# Shaping a minibinder against CbpM

The target, the chaperone modulatory protein CbpM from Paracoccus: MTQPHYTLTQTLESVGGLTSEQLERYISAGVVVPVQSEQGPLFREIDLARLNLVVDLAEGYHLDEEALALVLSLVDQLHGLRGDMRAILDAVAREPVETRVRLKAAIREVRVVTR

The starting minibinder, 67 residues long: MLTEEERFEYSPAALFSRAYVEGELEYALVVLDDGDEDSPRAEALRREIIRRAREEYEERRRARRAR

In silico complex, binder last:
């Protein structure tokens, strides 16, 4: 049940190209929100993945922090939609075969029309 | 600990790859056929989609760094 958490130092060592100064700015701007603890800020593995993405975007596209925050907001919405789609698929996968066959046919018909 | 697939979801490849978006529909159709998200076909397709998406992103990244 214990989720690995990373200290600020461990995070800087793990995320290539991330400086202490950058990390402080990203926390202040809400780009990453560490878990607060009695031992200080802790970062989840998903926060490290988010920081790797942030560094790649900032370096590759020369985005200022406002643009970066906008892009990450869209990324969060995309992840939410993908999760919702997977939850729907999981529910449908448990339906009887005749329901699944009918849904598959309907999905293919829509994709053909919208090509 | 996050699985490889969960880490992939938070990678730039999952964001920028059309192969990943297009593969999601193909995967959904296989799951509807098999009634199982983890059937052998579904698992094989999921891995292939991830492989294609990573390859596409790495090609893009190399081109960007060459500039």

The target site is mostly helical. It offers hydrophobic surface at I46, L53 and V75, and again at L89 and V92. Around these lie acidic E45, D56 and D90, and basic R82, R86, K104 and R111.

All structures and binding effects here are computed predictions rather than laboratory measurements. Each candidate makes substitutions in the template, the best binder so far, and is compared with it.

## 1. R7N/Y57K

What happens when R7N/Y57K alters the binder's first and fourth helices? The predicted effect is negative, so the template stays. Binder R7 forms a salt bridge with target E45, and binder Y57 hydrogen-bonds to target D56. Losing the salt bridge may matter, but the candidate cannot be placed reliably, and neither substitution can be blamed alone.

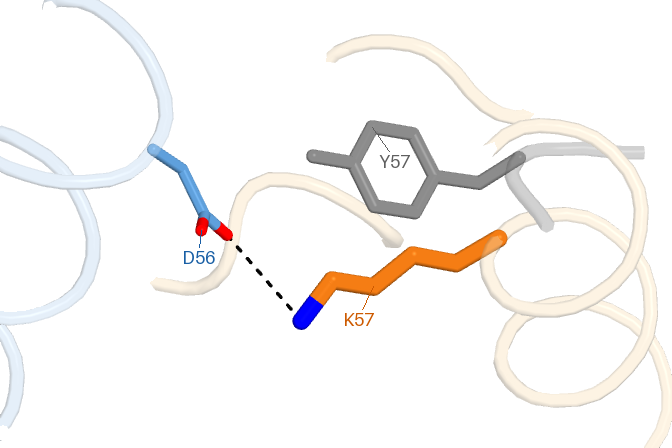
Y57K beside target D56, with the old side chain gray, the new one orange and the target blue. Throughout, dashed lines are the polar contacts of just the one model drawn; the discussion ignores those that don't recur across predictions.

## 2. A14G

Does the second helix miss the methyl group that A14G removes? The substitution is predicted to be harmless, though it is not kept. Alanine and glycine both hydrogen-bond to target R82 through the backbone, which plausibly explains the tolerance.

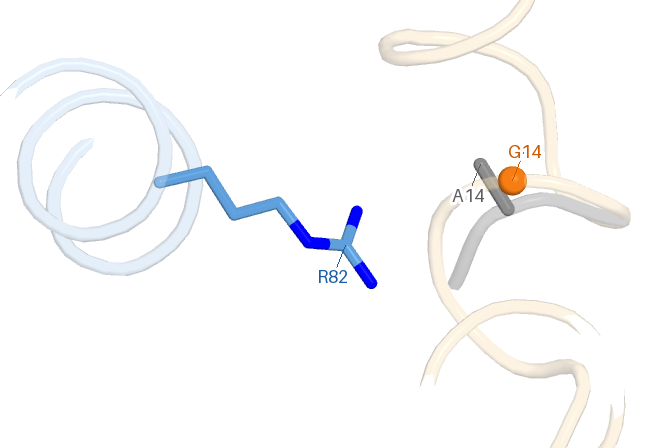
A14G with target R82.

## 3. A28I/Y57V

What if A28I/Y57V enlarges one side chain and shrinks another? The predicted effect is neutral, and the template stands. In the third helix, isoleucine rests against target L89 just as alanine does. Valine gives up the hydrogen bond to target D56, and binder L32 loses touch with target V92. The D56 bond appears dispensable, unless the isoleucine compensates.

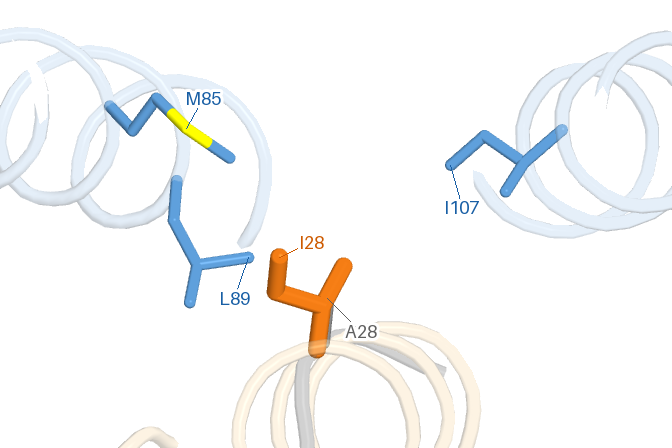
A28I among target M85, L89 and I107.

## 4. L2V/L25D

How does the binder fare when L2V/L25D replaces two leucines? The pair is predicted to be harmless but is not adopted. In the opening loop, binder L2 lies against target E45 and makes a backbone hydrogen bond to it, whereas valine only grazes target Q3 and I46. In the third helix, aspartate keeps leucine's contact with target R111. Neither position seems to demand leucine.

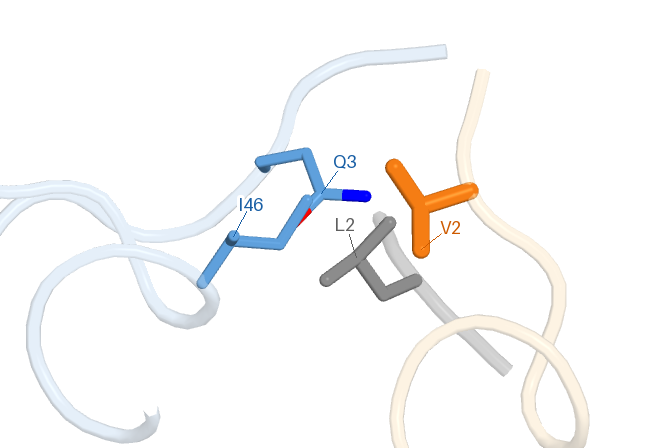
L2V near target Q3 and I46, with the old binder laid onto the new pose.

## 5. R7E/L32Y

What comes of a charge reversal and a new ring, R7E/L32Y? The predicted effect is strongly negative, and the pair is dropped. Glutamate puts a like charge where binder R7 pairs with target E45. Tyrosine may be too bulky where binder L32 nestles against target L89, V92 and K104. Both explanations are inferences, since the candidate has no dependable bound arrangement.

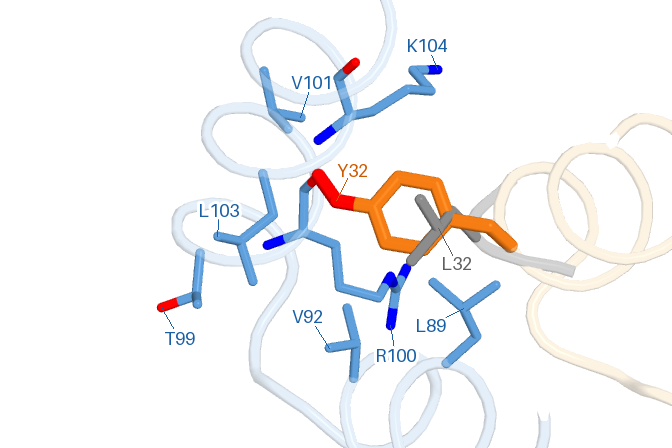
L32Y amid target residues including L89, V92, R100 and K104.

## 6. A14E/Y57R

Suppose A14E/Y57R adds two charges: what follows? The candidate is predicted to be harmful and is set aside. The original residues hydrogen-bond to target R82 and D56, respectively, so the new charges look complementary on paper. Yet the binder's placement becomes uncertain, leaving no trustworthy contacts to explain the result.

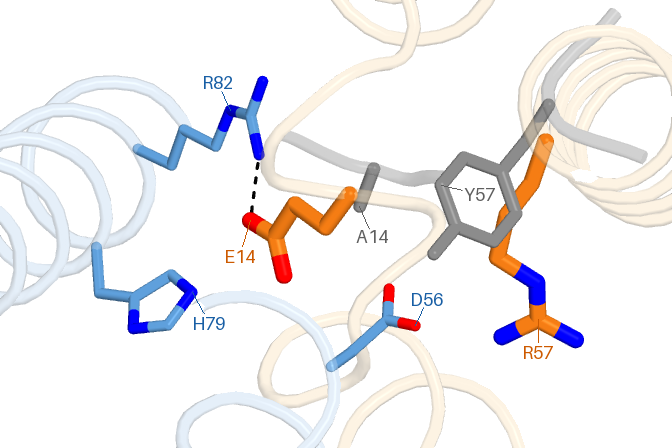
A14E/Y57R with target D56, H79 and R82.

## 7. E37R/R60Y

What does E37R/R60Y do in a loop and the fourth helix? The predicted effect is positive, and this candidate becomes the template. Binder E37 hydrogen-bonds to the backbone of target D90 but brings two negative charges together. Arginine makes a salt bridge there instead, despite nearby target R86. Binder Y60 only brushes target Y61, where its predecessor has no steady contact.

Relieving the repulsion at target D90 is the likelier cause, but the substitutions come together, and other contacts shift too: binder E9 gains one with target R82, while binder F16 leaves target L57.

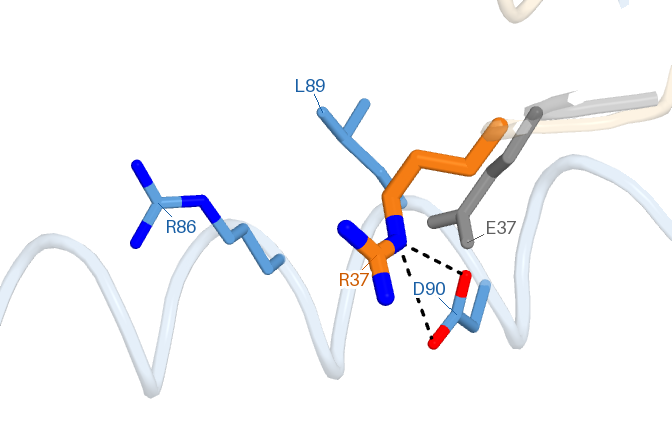
E37R beside target R86, L89 and D90.

## 8. L2I/Y57H

Do the conservative substitutions L2I/Y57H register? Their predicted effect is neutral, so neither is carried forward. Isoleucine preserves leucine's contacts with target E45 and I46, including the backbone hydrogen bond. Binder Y57 only skims target Y61 in this template, so little seems to be lost when histidine finds no steady partner.

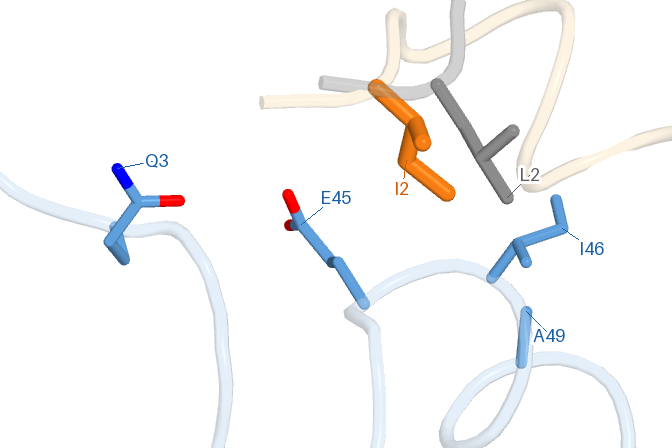
L2I with target Q3, E45, I46 and A49.

## 9. R37W

How does a broad aromatic ring serve in the loop, as R37W? It is predicted to be harmful, and arginine stays. Tryptophan lies against target R86, L89 and D90 and hydrogen-bonds to D90, but cannot form the salt bridge. Binder Y27 also loses contact with target L89. This single substitution suggests that charge pairing is worth more here than added surface.

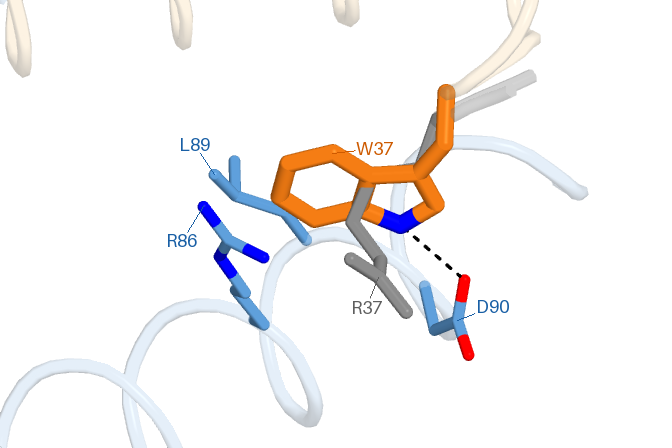
R37W with target R86, L89 and D90.

## 10. L2A/S11T

What about L2A/S11T, both in loops? The pair is predicted to be harmless, and the template is unchanged. Alanine loses contact with target I46, which binder E6 picks up, but keeps the backbone hydrogen bond to target E45. Threonine, like serine, scarcely reaches target L53, so its extra methyl group probably has little to do.

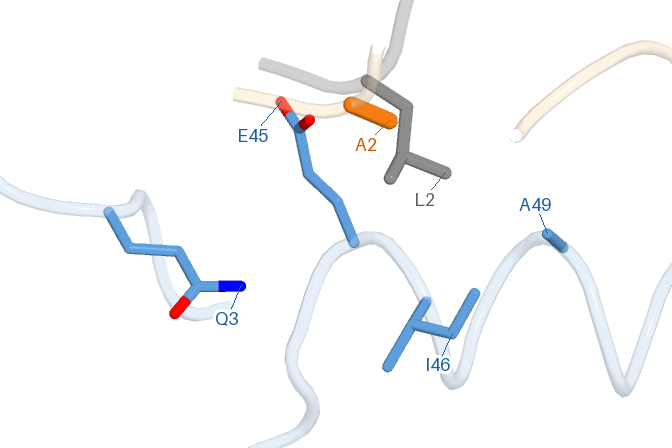
L2A near target Q3, E45, I46 and A49.

## 11. E6L/L25Y

Where does E6L/L25Y take the design? It is predicted to be helpful and becomes the template. In the first helix, binder E6 touches target H79, whereas leucine settles against target E45, I46 and A49. A nonpolar side chain plausibly suits this hydrophobic patch with its acidic edge. Tyrosine keeps the contact with target R111.

Elsewhere, binder E22 and E24 gain salt bridges to target R111 and R86, respectively, while binder L2 and R7 lose their polar bonds to target E45.

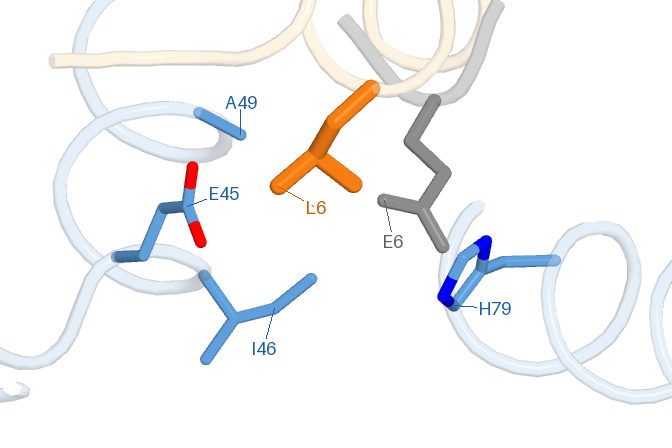
E6L among target E45, I46, A49 and H79.

## 12. Y25L

What happens if Y25L undoes half of that pair? The predicted effect is neutral, and the template keeps tyrosine. Either residue leans on target R111. Binder E22 loses its salt bridge to that arginine, while binder E24 gains one to target R82. Since the ring is dispensable, E6L probably accounts for the preceding gain.

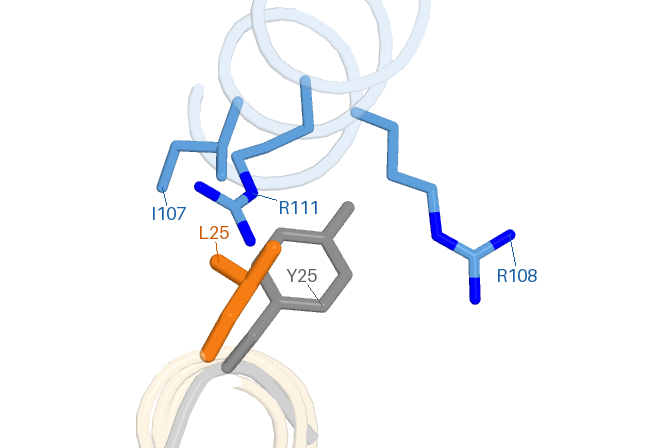
Y25L beside target I107, R108 and R111.

## 13. L6E/E24A

And if L6E/E24A undoes the other half while trimming a glutamate in the third helix? The predicted effect is negative, so the template holds. Neither new residue keeps a steady contact: position 6 leaves target E45, I46 and A49, and position 24 loses its salt bridge to target R86. Binder L2 and R7 regain their bonds to target E45, apparently without making up the loss. This fits a role for binder L6, although E24A may contribute.

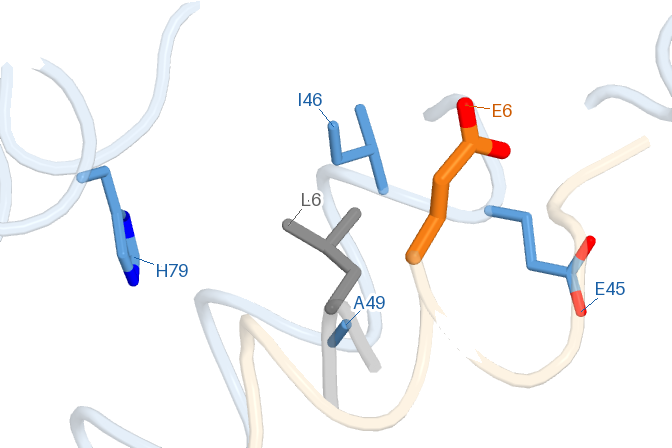
L6E with target E45, I46, A49 and H79.

## 14. V21P

How does the third helix take a proline, V21P? The substitution is predicted to be helpful and joins the template. Neither valine nor proline steadily touches the target, so direct contacts do not explain it. Proline is often accommodated near the start of a helix, and its rigidity may adjust how this one sits. Binder R37 and R64 gain contacts with target L89 and Y61, respectively, while binder E24 loses its salt bridge to target R86.

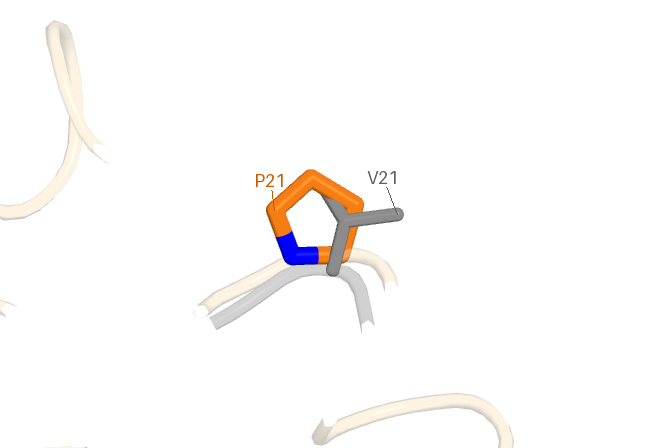
V21P, with no target residue close enough to be drawn.

## 15. S11Q/Y27W

What do two larger side chains, S11Q/Y27W, bring? They are predicted to be harmful and are discarded. Glutamine, like serine, only grazes target L53. Tryptophan keeps the third helix's contact with target L89 and extends to target R86. However, binder Y20 loses its hydrogen bond to target R82, binder R37 leaves target L89, and binder R46 approaches the like charge of target R86. The larger ring may disturb its neighbours, but its effect is not isolated.

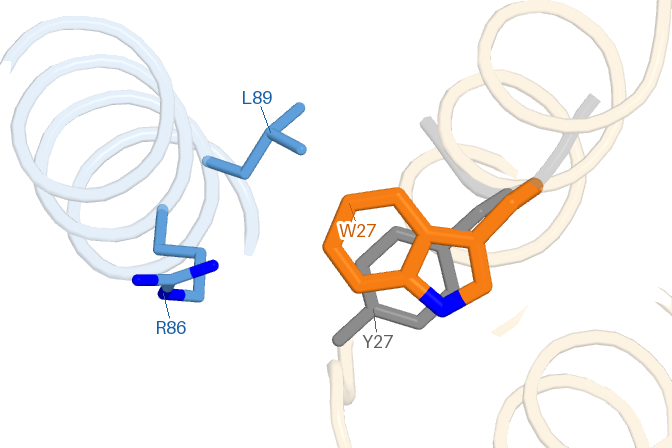
Y27W beside target R86 and L89.

## 16. R7L

Does it matter if R7L removes a charge from the first helix? The predicted effect is neutral, and arginine is retained. In this template binder R7 rests against target N52, with no salt bridge to target E45. Leucine's fainter touch on target N52 therefore seems to sacrifice little.

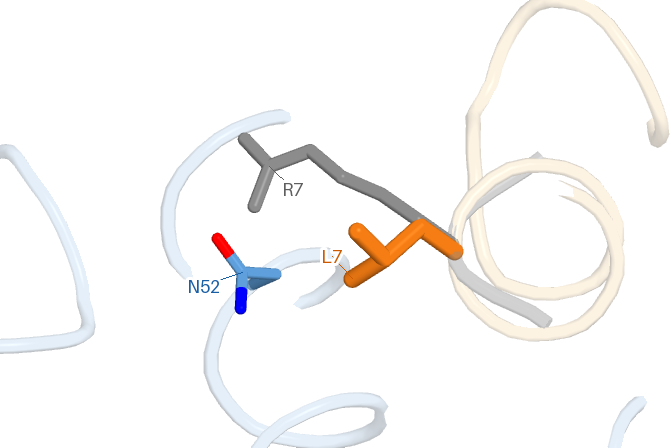
R7L with target N52.

## What the target wants

The best design carries E6L/V21P/L25Y/E37R/R60Y: MLTEELRFEYSPAALFSRAYPEGEYEYALVVLDDGDRDSPRAEALRREIIRRAREEYEEYRRARRAR

Relative to the start, the predicted effect is strongly positive, and the interface is modelled with confidence.

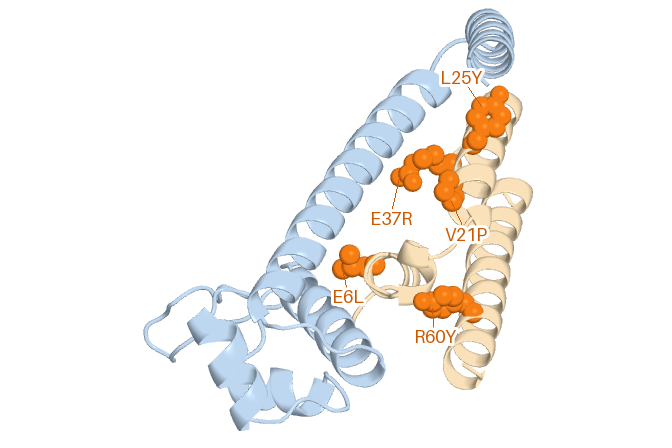
The final complex, with the target pale blue, the binder pale orange and side chains that differ from the start as orange spheres.

The predictions favor hydrophobic cover at both ends of the site. Binder L6, Y10, P12 and L15 cover the target surface around I46, A49, L53 and V75, while binder Y27, A28 and L32 cover target L89 and V92. Charge pairs accompany them: binder R37 with target D90, binder D33 with target K104, binder E24 with target R82, and binder E22 with target R111 and R115. Several of these positions are never varied, so their roles rest on modelled contacts alone.

The best-supported binder choices are leucine at 6, proline at 21 and arginine at 37. Positions 2 and 25 tolerate varied side chains. The predictions disfavor tryptophan at 37 and, less certainly because the substitutions come in pairs, acids at 6 or 37, larger rings at 27 or 32, and positive charges at 57.